A tyrosine on one of the target's helices, with leucines beside it and acidic residues just before it, is the landmark of this site. The target is a DUF4325 domain-containing protein from Bacillales, and the binder is an antibody Fv. Every structure and effect described here is computed rather than measured, resting on how a predictive model rates the interface.

Target sequence: MKISVKKVIDSNIAVSASKGELLFKEVSNALLQNDYVELDFSEITDLTTAFLNVAIGHLYKNFSSEELNEKLKLLNLDELDMYLVTQVIQRVKKNEEEEEEFKQLIKEVLDDGESSSY

Starting Fv: VH: QVQLQESGPGLVKPSQTLSLTCSFSGFSLSDEVSAVGWIRQPSGKGLEWLAHILGNDKKYYNPSLKSRLTISKDTSKNQVSLKITSVTAADTAVYFCAHLNVEFRKYDYWGQGTLVTVSS VL: DIQMTQSTSSLSASVGDRVTITCRASQSISSHLNWYQQKPGKAVKLLIYYASSLASGVPSRFSGSGSGTDYTLTISSLQQEDFATYFCQQRKSLPFTFGQGTKLEIK

Predicted structure:
Amino acid sequence: MKISVKKVIDSNIAVSASKGELLFKEVSNALLQNDYVELDFSEITDLTTAFLNVAIGHLYKNFSSEELNEKLKLLNLDELDMYLVTQVIQRVKKNEEEEEEFKQLIKEVLDDGESSSY
Amino acid sequence: QVQLQESGPGLVKPSQTLSLTCSFSGFSLSDEVSAVGWIRQPSGKGLEWLAHILGNDKKYYNPSLKSRLTISKDTSKNQVSLKITSVTAADTAVYFCAHLNVEFRKYDYWGQGTLVTVSS
Amino acid sequence: DIQMTQSTSSLSASVGDRVTITCRASQSISSHLNWYQQKPGKAVKLLIYYASSLASGVPSRFSGSGSGTDYTLTISSLQQEDFATYFCQQRKSLPFTFGQGTKLEIK
Repeated sequence: MKISVKKVIDSNIAVSASKGELLFKEVSNALLQNDYVELDFSEITDLTTAFLNVAIGHLYKNFSSEELNEKLKLLNLDELDMYLVTQVIQRVKKNEEEEEEFKQLIKEVLDDGESSSY
Repeated sequence: QVQLQESGPGLVKPSQTLSLTCSFSGFSLSDEVSAVGWIRQPSGKGLEWLAHILGNDKKYYNPSLKSRLTISKDTSKNQVSLKITSVTAADTAVYFCAHLNVEFRKYDYWGQGTLVTVSS
Repeated sequence: DIQMTQSTSSLSASVGDRVTITCRASQSISSHLNWYQQKPGKAVKLLIYYASSLASGVPSRFSGSGSGTDYTLTISSLQQEDFATYFCQQRKSLPFTFGQGTKLEIK
């Protein structure tokens, strides 16, 4: 399934979180129906991390990296725009790693309970 | 407050390697949307983009000079360096470093520039 | 490579004049154009990005317009501090390229 980013957000300018939510919903719906998704960035003139955090980054909260690597492709990005996408994805994965490490630390503290009785 | 400052040798002999350093403050290359670029200006002439380096160490060079250019960074020191090998009189210019906003592809903060003269 | 041409290398004007500086690209750049101001001994200053967006701290007398291959920088009422050299730059594709500059001088 090919999704035109310009058509979904009705703009050449992909800079806002609210426009990012429009794309996030469209892509999420397609992925939940087990479609393979190709996002076409043709005619997008400006692209920001505010848009990408919502449109792409938030997908990693609801879908695994393995699933997204298999089912989601981004088309027609130039080198600087792809750099921004890569940074957004890496930051989301890093935050998830750190969150899981913190949850495990808290669980270990709680499972050990109080140190021996008083 | 973003600031950039170039430092360089002032005078370089033909065929030698020109080395420049950009020291900056007010941003870090760990910032995902910041990069540092080098632009030069020969006396009385226009600006020529040379290279930029991104926070993930990706490097981009002007194809017309690519074989002679090396850009590098030291993120902990907030420094970016440029080397130009085999210099000639055509490399005589004022050299600027500048912050590149990657999202909007604009050089929004520049250093004051450093003059490099290539002369025997 | 996309070539940027500023056909006027030097322009004379008086304080209070309306000044227009032009820039042409060798192919369409879809408004991916910036304008810069340069004064001797000072850091280069960004004025306009994306053809018409005013950079932070830039006076409203500066404006940019154009599309496709043809772009203009306008100063609506020239001030003494506006005498400088002005460069356009395309940001559509690498290598980024600049116009040759237009020097604005006191008449």

HC and LC mark the binder's heavy and light chains, each numbered sequentially rather than by an antibody scheme.

In the starting model, HC Leu54 and HC Val102 lie against that tyrosine, target Tyr83, and its neighbour Leu80. HC Glu32 pairs with target Arg91, and HC Arg105 with target Asp78 and Asp81. HC Glu103 hydrogen-bonds to target Thr49, while the LC meets the target loop carrying Thr45 and Asp46. Each candidate is made from the best design so far, the parent.

## Candidate 1: HC V33I

HC V33I seems not to matter for predicted binding. This CDR-H1 valine only grazes target Thr49 and Leu84, and isoleucine does the same, although the adjacent HC Glu32 loses its packing against Thr49. The extra carbon apparently finds nothing useful to fill, and valine stays.

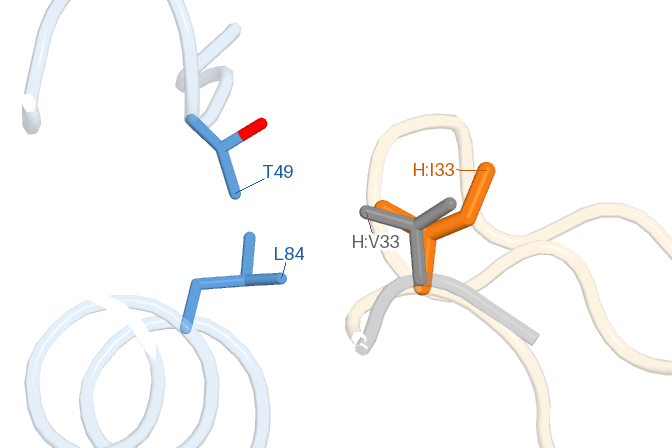
HC V33I near target Thr49 and Leu84, with the old side chain in gray, the new one in orange and the target residues in blue. These views use one predicted model apiece and draw its polar contacts as dashes; some don't hold up in repeat predictions, and the text doesn't count them.

## Candidate 2: HC R105F

The HC R105F variant should, by prediction, bind far less tightly than the parent. The arginine in CDR-H3 forms salt bridges with target Asp78 and Asp81 while resting against Leu80. Phenylalanine could suit the leucine but offers the carboxylates no countercharge. The model cannot place this variant reliably, so the lost charge pairing is an inferred cause. Arginine is kept.

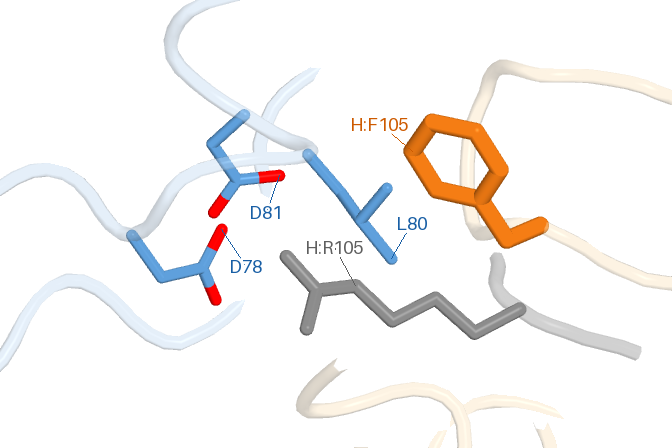
HC R105F with target Asp78, Leu80 and Asp81.

## Candidate 3: LC Y50R

With LC Y50R, interaction with the target is predicted to be favoured. The CDR-L2 tyrosine packs against target Thr45 and hydrogen-bonds to it, whereas arginine lies against Asp46 and forms a salt bridge, joining LC Arg91 at that carboxylate.

Nearby, HC Phe104 gains contact with target Val15 and Asp46, and LC Arg91 gains a hydrogen bond to the backbone of target Thr45. Better charge matching and closer seating of the loop probably both contribute. This candidate becomes the parent.

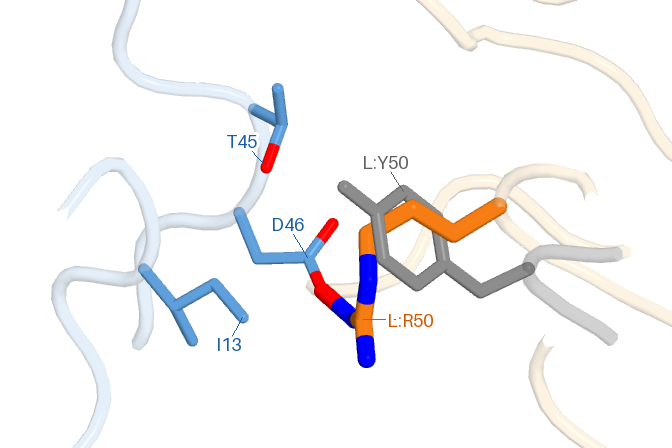
LC Y50R with target Ile13, Thr45 and Asp46.

## Candidate 4: HC L54W

The next substitution is HC L54W, and it loosens the modelled grip. Tryptophan at this CDR-H2 position touches target Leu80 and Tyr83, just as leucine does. Around it, however, HC Val102 loses Leu80, while LC Leu94 and LC Phe96 pick it up. My reading is that the bulky indole shifts the packing into a poorer arrangement. Leucine remains.

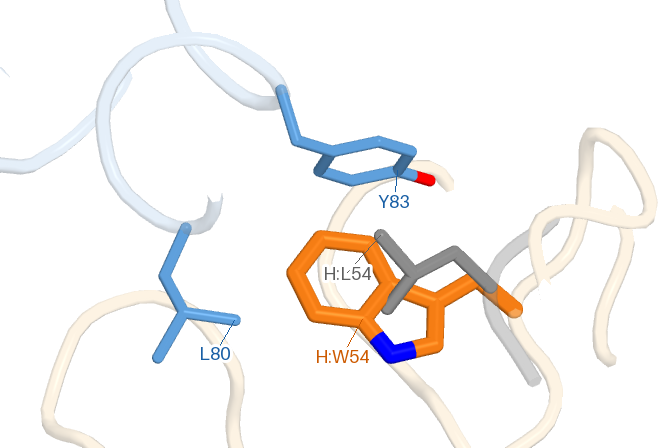
HC L54W with target Leu80 and Tyr83.

## Candidate 5: HC V102E

Carrying HC V102E, the binder is predicted to bind far worse than the parent. This CDR-H3 valine nestles among target Leu80, Tyr83 and Leu84. Glutamate would have to shed water to enter that hydrophobic patch, close to an already acidic stretch of the target. That is the likely cost, though there is no trustworthy model of the variant complex to inspect. Valine is retained.

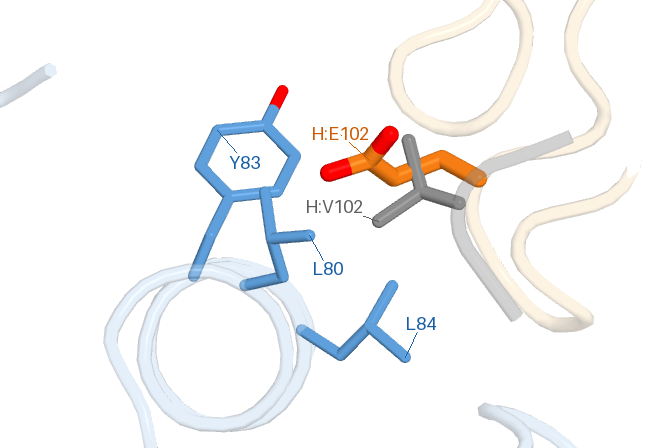
HC V102E with target Leu80, Tyr83 and Leu84.

## Candidate 6: HC R105V

HC R105V seems to hurt predicted binding severely. Valine has neither the reach nor the charge to replace the salt bridges to target Asp78 and Asp81, and the binder's placement again becomes uncertain. A small hydrophobic residue fails as the larger phenylalanine does, which argues against simple crowding. The parent stands.

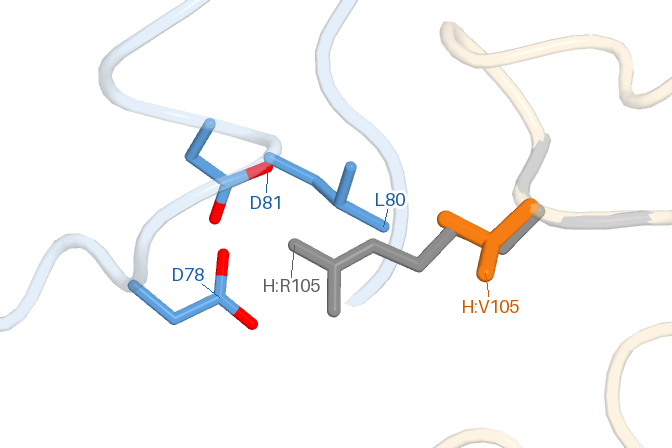
HC R105V laid onto the parent's pose, with target Asp78, Leu80 and Asp81.

## Candidate 7: LC F96V

The LC F96V variant is expected to bind about as well as the parent. The CDR-L3 phenylalanine only brushes target Leu80, and valine makes no lasting contact with the target.

The surroundings do adjust. HC His52 gains a hydrogen bond to target Glu79, and LC Arg91 gains a salt bridge to Glu79 and contact with Leu80. In exchange, HC Leu54 leaves Leu80, and the hydrogen bonds from the HC Glu32 backbone to target Tyr83 and from LC Arg91 to the target Thr45 backbone disappear. Gains and losses may roughly cancel, and the substitution is not carried forward.

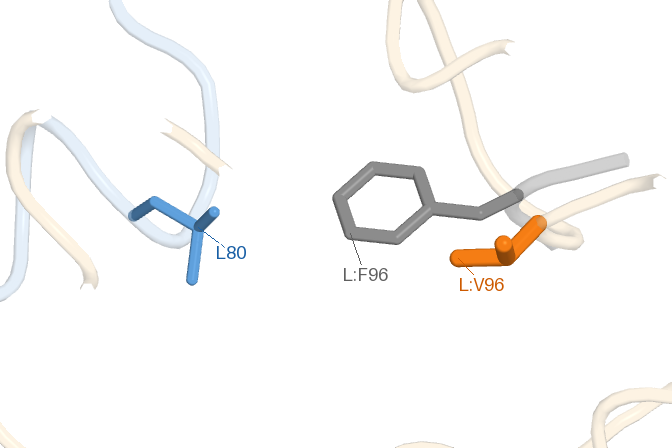
LC F96V with target Leu80.

## Candidate 8: LC H32Y

With LC H32Y, the computed interaction is disfavoured. Tyrosine keeps the CDR-L1 histidine's packing against target Thr45 and even adds a hydrogen bond to the backbone of target Ile44, so the contacts do not explain the loss. The larger ring may be awkward to accommodate, and a new hydrogen bond need not repay the cost of displacing water. Histidine stays in the parent.

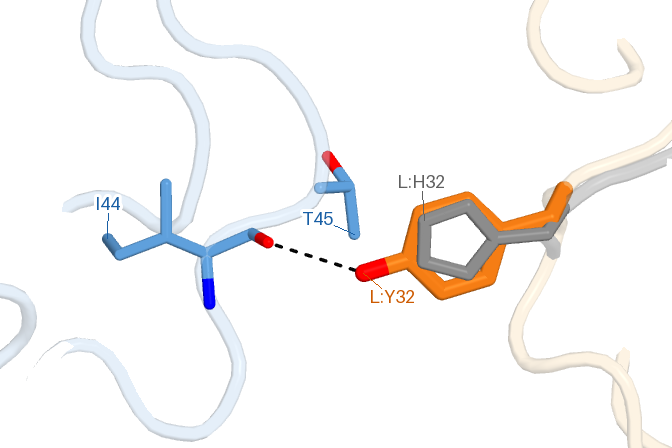
LC H32Y with target Ile44 and Thr45.

## Candidate 9: HC F104R

Here the binder takes HC F104R, and its predicted hold weakens. The CDR-H3 phenylalanine lies against target Val15, Asp46 and Thr48. Arginine keeps Val15 and Asp46 and adds a salt bridge to the latter, but gives up Thr48.

Because LC Arg50 and LC Arg91 already pair with that aspartate, more positive charge probably adds too little to make up for the ring's packing. Phenylalanine is kept.

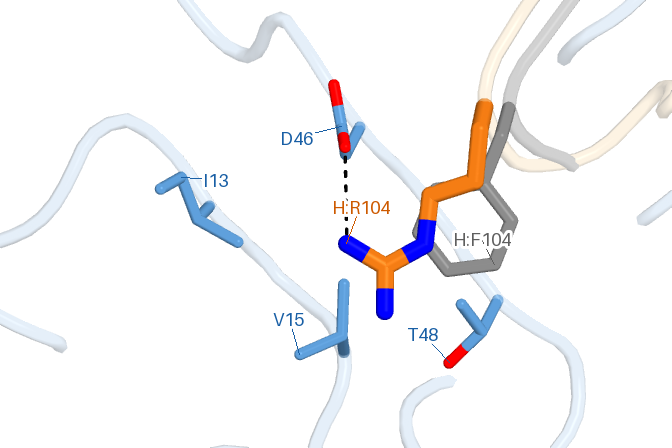
HC F104R with target Ile13, Val15, Asp46 and Thr48.

## Candidate 10: HC R105Y

Carrying HC R105Y, the binder is expected to bind far more weakly than the parent. Tyrosine can donate a hydrogen bond, but a neutral hydroxyl is presumably a poor substitute for a guanidinium beside target Asp78 and Asp81. As with phenylalanine and valine, no dependable binding geometry emerges, and all three lack the positive charge. Arginine stays.

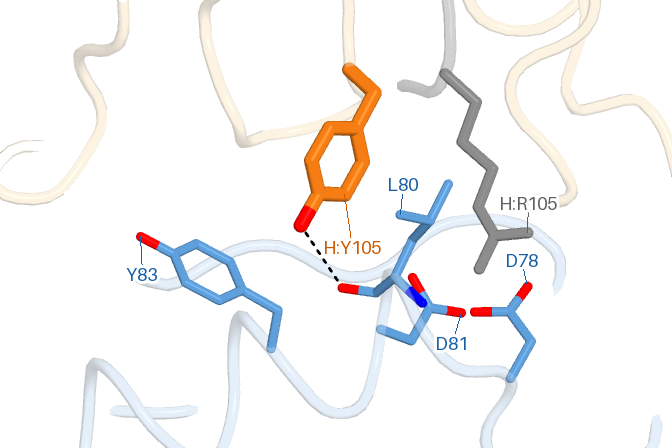
HC R105Y with target Asp78, Leu80, Asp81 and Tyr83.

## Candidate 11: HC G55P

HC G55P seems to help binding in the prediction. Both glycine and proline make only glancing contact with target Tyr83 in this comparison, so the contacts offer no clear reason. Proline restricts the backbone and may steady CDR-H2, where HC Leu54 and HC Asn56 lie against that tyrosine. The proline joins LC Arg50 in the new parent.

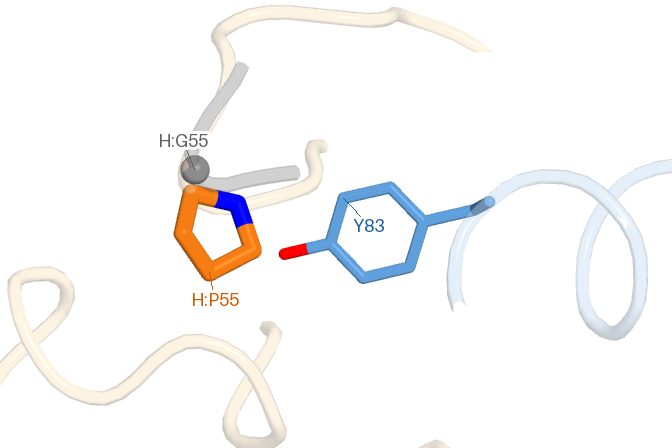
HC G55P with target Tyr83.

## Candidate 12: LC H32Q

The LC H32Q variant should bind more tightly than the parent, as modelled. Glutamine rests against target Thr45 as histidine does, and the only other change is that LC Arg50 loses a contact with that threonine, which hardly explains a gain. A slim, flexible polar side chain may fit here more easily than a ring, consistent with tyrosine's poorer showing. Glutamine is carried forward.

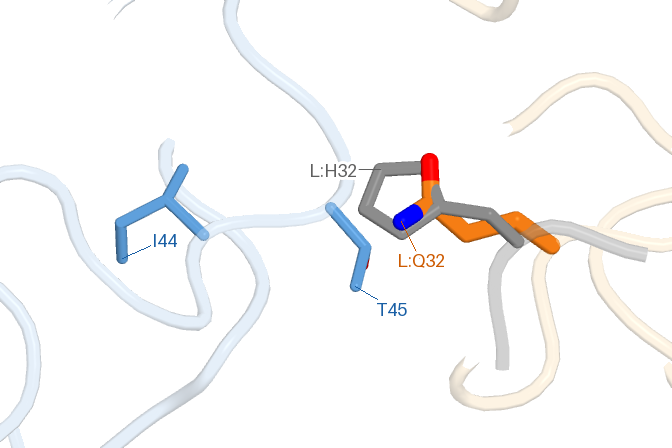
LC H32Q with target Ile44 and Thr45.

## Candidate 13: HC N56D

With HC N56D, the predicted interaction is essentially unaffected. Aspartate has nearly the shape of asparagine and leans on target Tyr83 from the same place in CDR-H2. The contact appears to tolerate a negative charge without profiting from it, so the parent keeps asparagine.

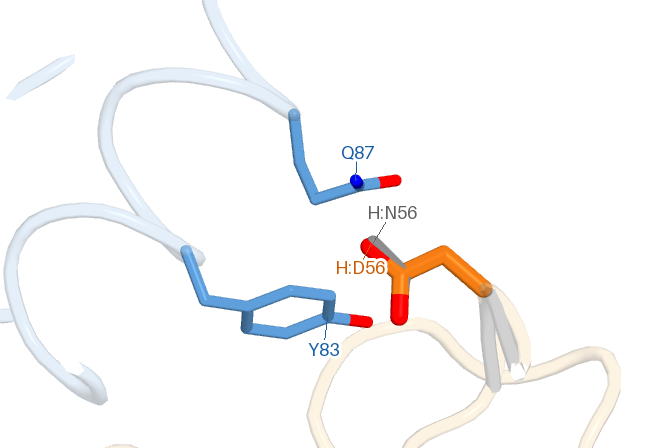
HC N56D with target Tyr83 and Gln87.

## Candidate 14: HC L54H

The binder is altered by HC L54H, and its modelled grip stays about as it was. Histidine holds on to target Tyr83 but lets go of Leu80, which HC Tyr60, LC Leu94 and LC Phe96 now touch. These neighbours may compensate, and HC Val102 keeps the Leu80 contact that it loses in the tryptophan variant. With nothing gained, leucine remains.

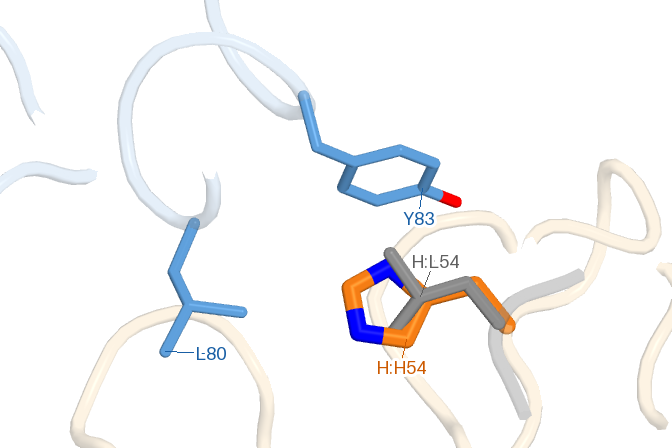
HC L54H with target Leu80 and Tyr83.

## The resulting design

The best design overall is candidate 12, which combines LC Y50R, HC G55P and LC H32Q. It is predicted to bind far better than the starting Fv, and its interface is modelled with confidence. In that model, HC Pro55 sits against target Tyr83, and LC Arg50 also reaches target Ile13.

Final Fv: VH: QVQLQESGPGLVKPSQTLSLTCSFSGFSLSDEVSAVGWIRQPSGKGLEWLAHILPNDKKYYNPSLKSRLTISKDTSKNQVSLKITSVTAADTAVYFCAHLNVEFRKYDYWGQGTLVTVSS VL: DIQMTQSTSSLSASVGDRVTITCRASQSISSQLNWYQQKPGKAVKLLIYRASSLASGVPSRFSGSGSGTDYTLTISSLQQEDFATYFCQQRKSLPFTFGQGTKLEIK

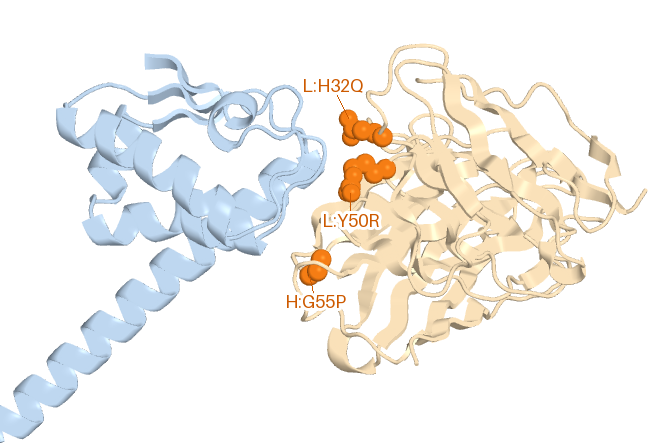
The whole final complex, with the target in pale blue, the binder in pale orange and the side chains from LC Y50R, HC G55P and LC H32Q as orange spheres.

## What this target wants

The predictions favour a hydrophobic centre flanked by well-placed charges. Target Leu80, Tyr83 and Leu84 call for a compact nonpolar residue such as valine at HC 102, and target Asp78 and Asp81 call for arginine at HC 105. Beside the tyrosine, HC 54 accepts leucine or histidine, HC 55 prefers proline to glycine, and HC 56 takes asparagine or aspartate.

On the loop side, the models favour arginine at LC 50, joining LC Arg91 at target Asp46, with glutamine at LC 32 against target Thr45 and phenylalanine at HC 104 over target Val15 and Thr48. HC Glu32 and HC Glu103 supply polar contacts to target Arg91 and Thr49 respectively, though their importance, like that of LC Arg91, is untested by substitution.

The changes most strongly disfavoured are an acid at HC 102 and an uncharged aromatic or aliphatic residue at HC 105. The predictions also argue against tryptophan at HC 54, tyrosine at LC 32, and trading the ring at HC 104 for another arginine at an aspartate that is already paired.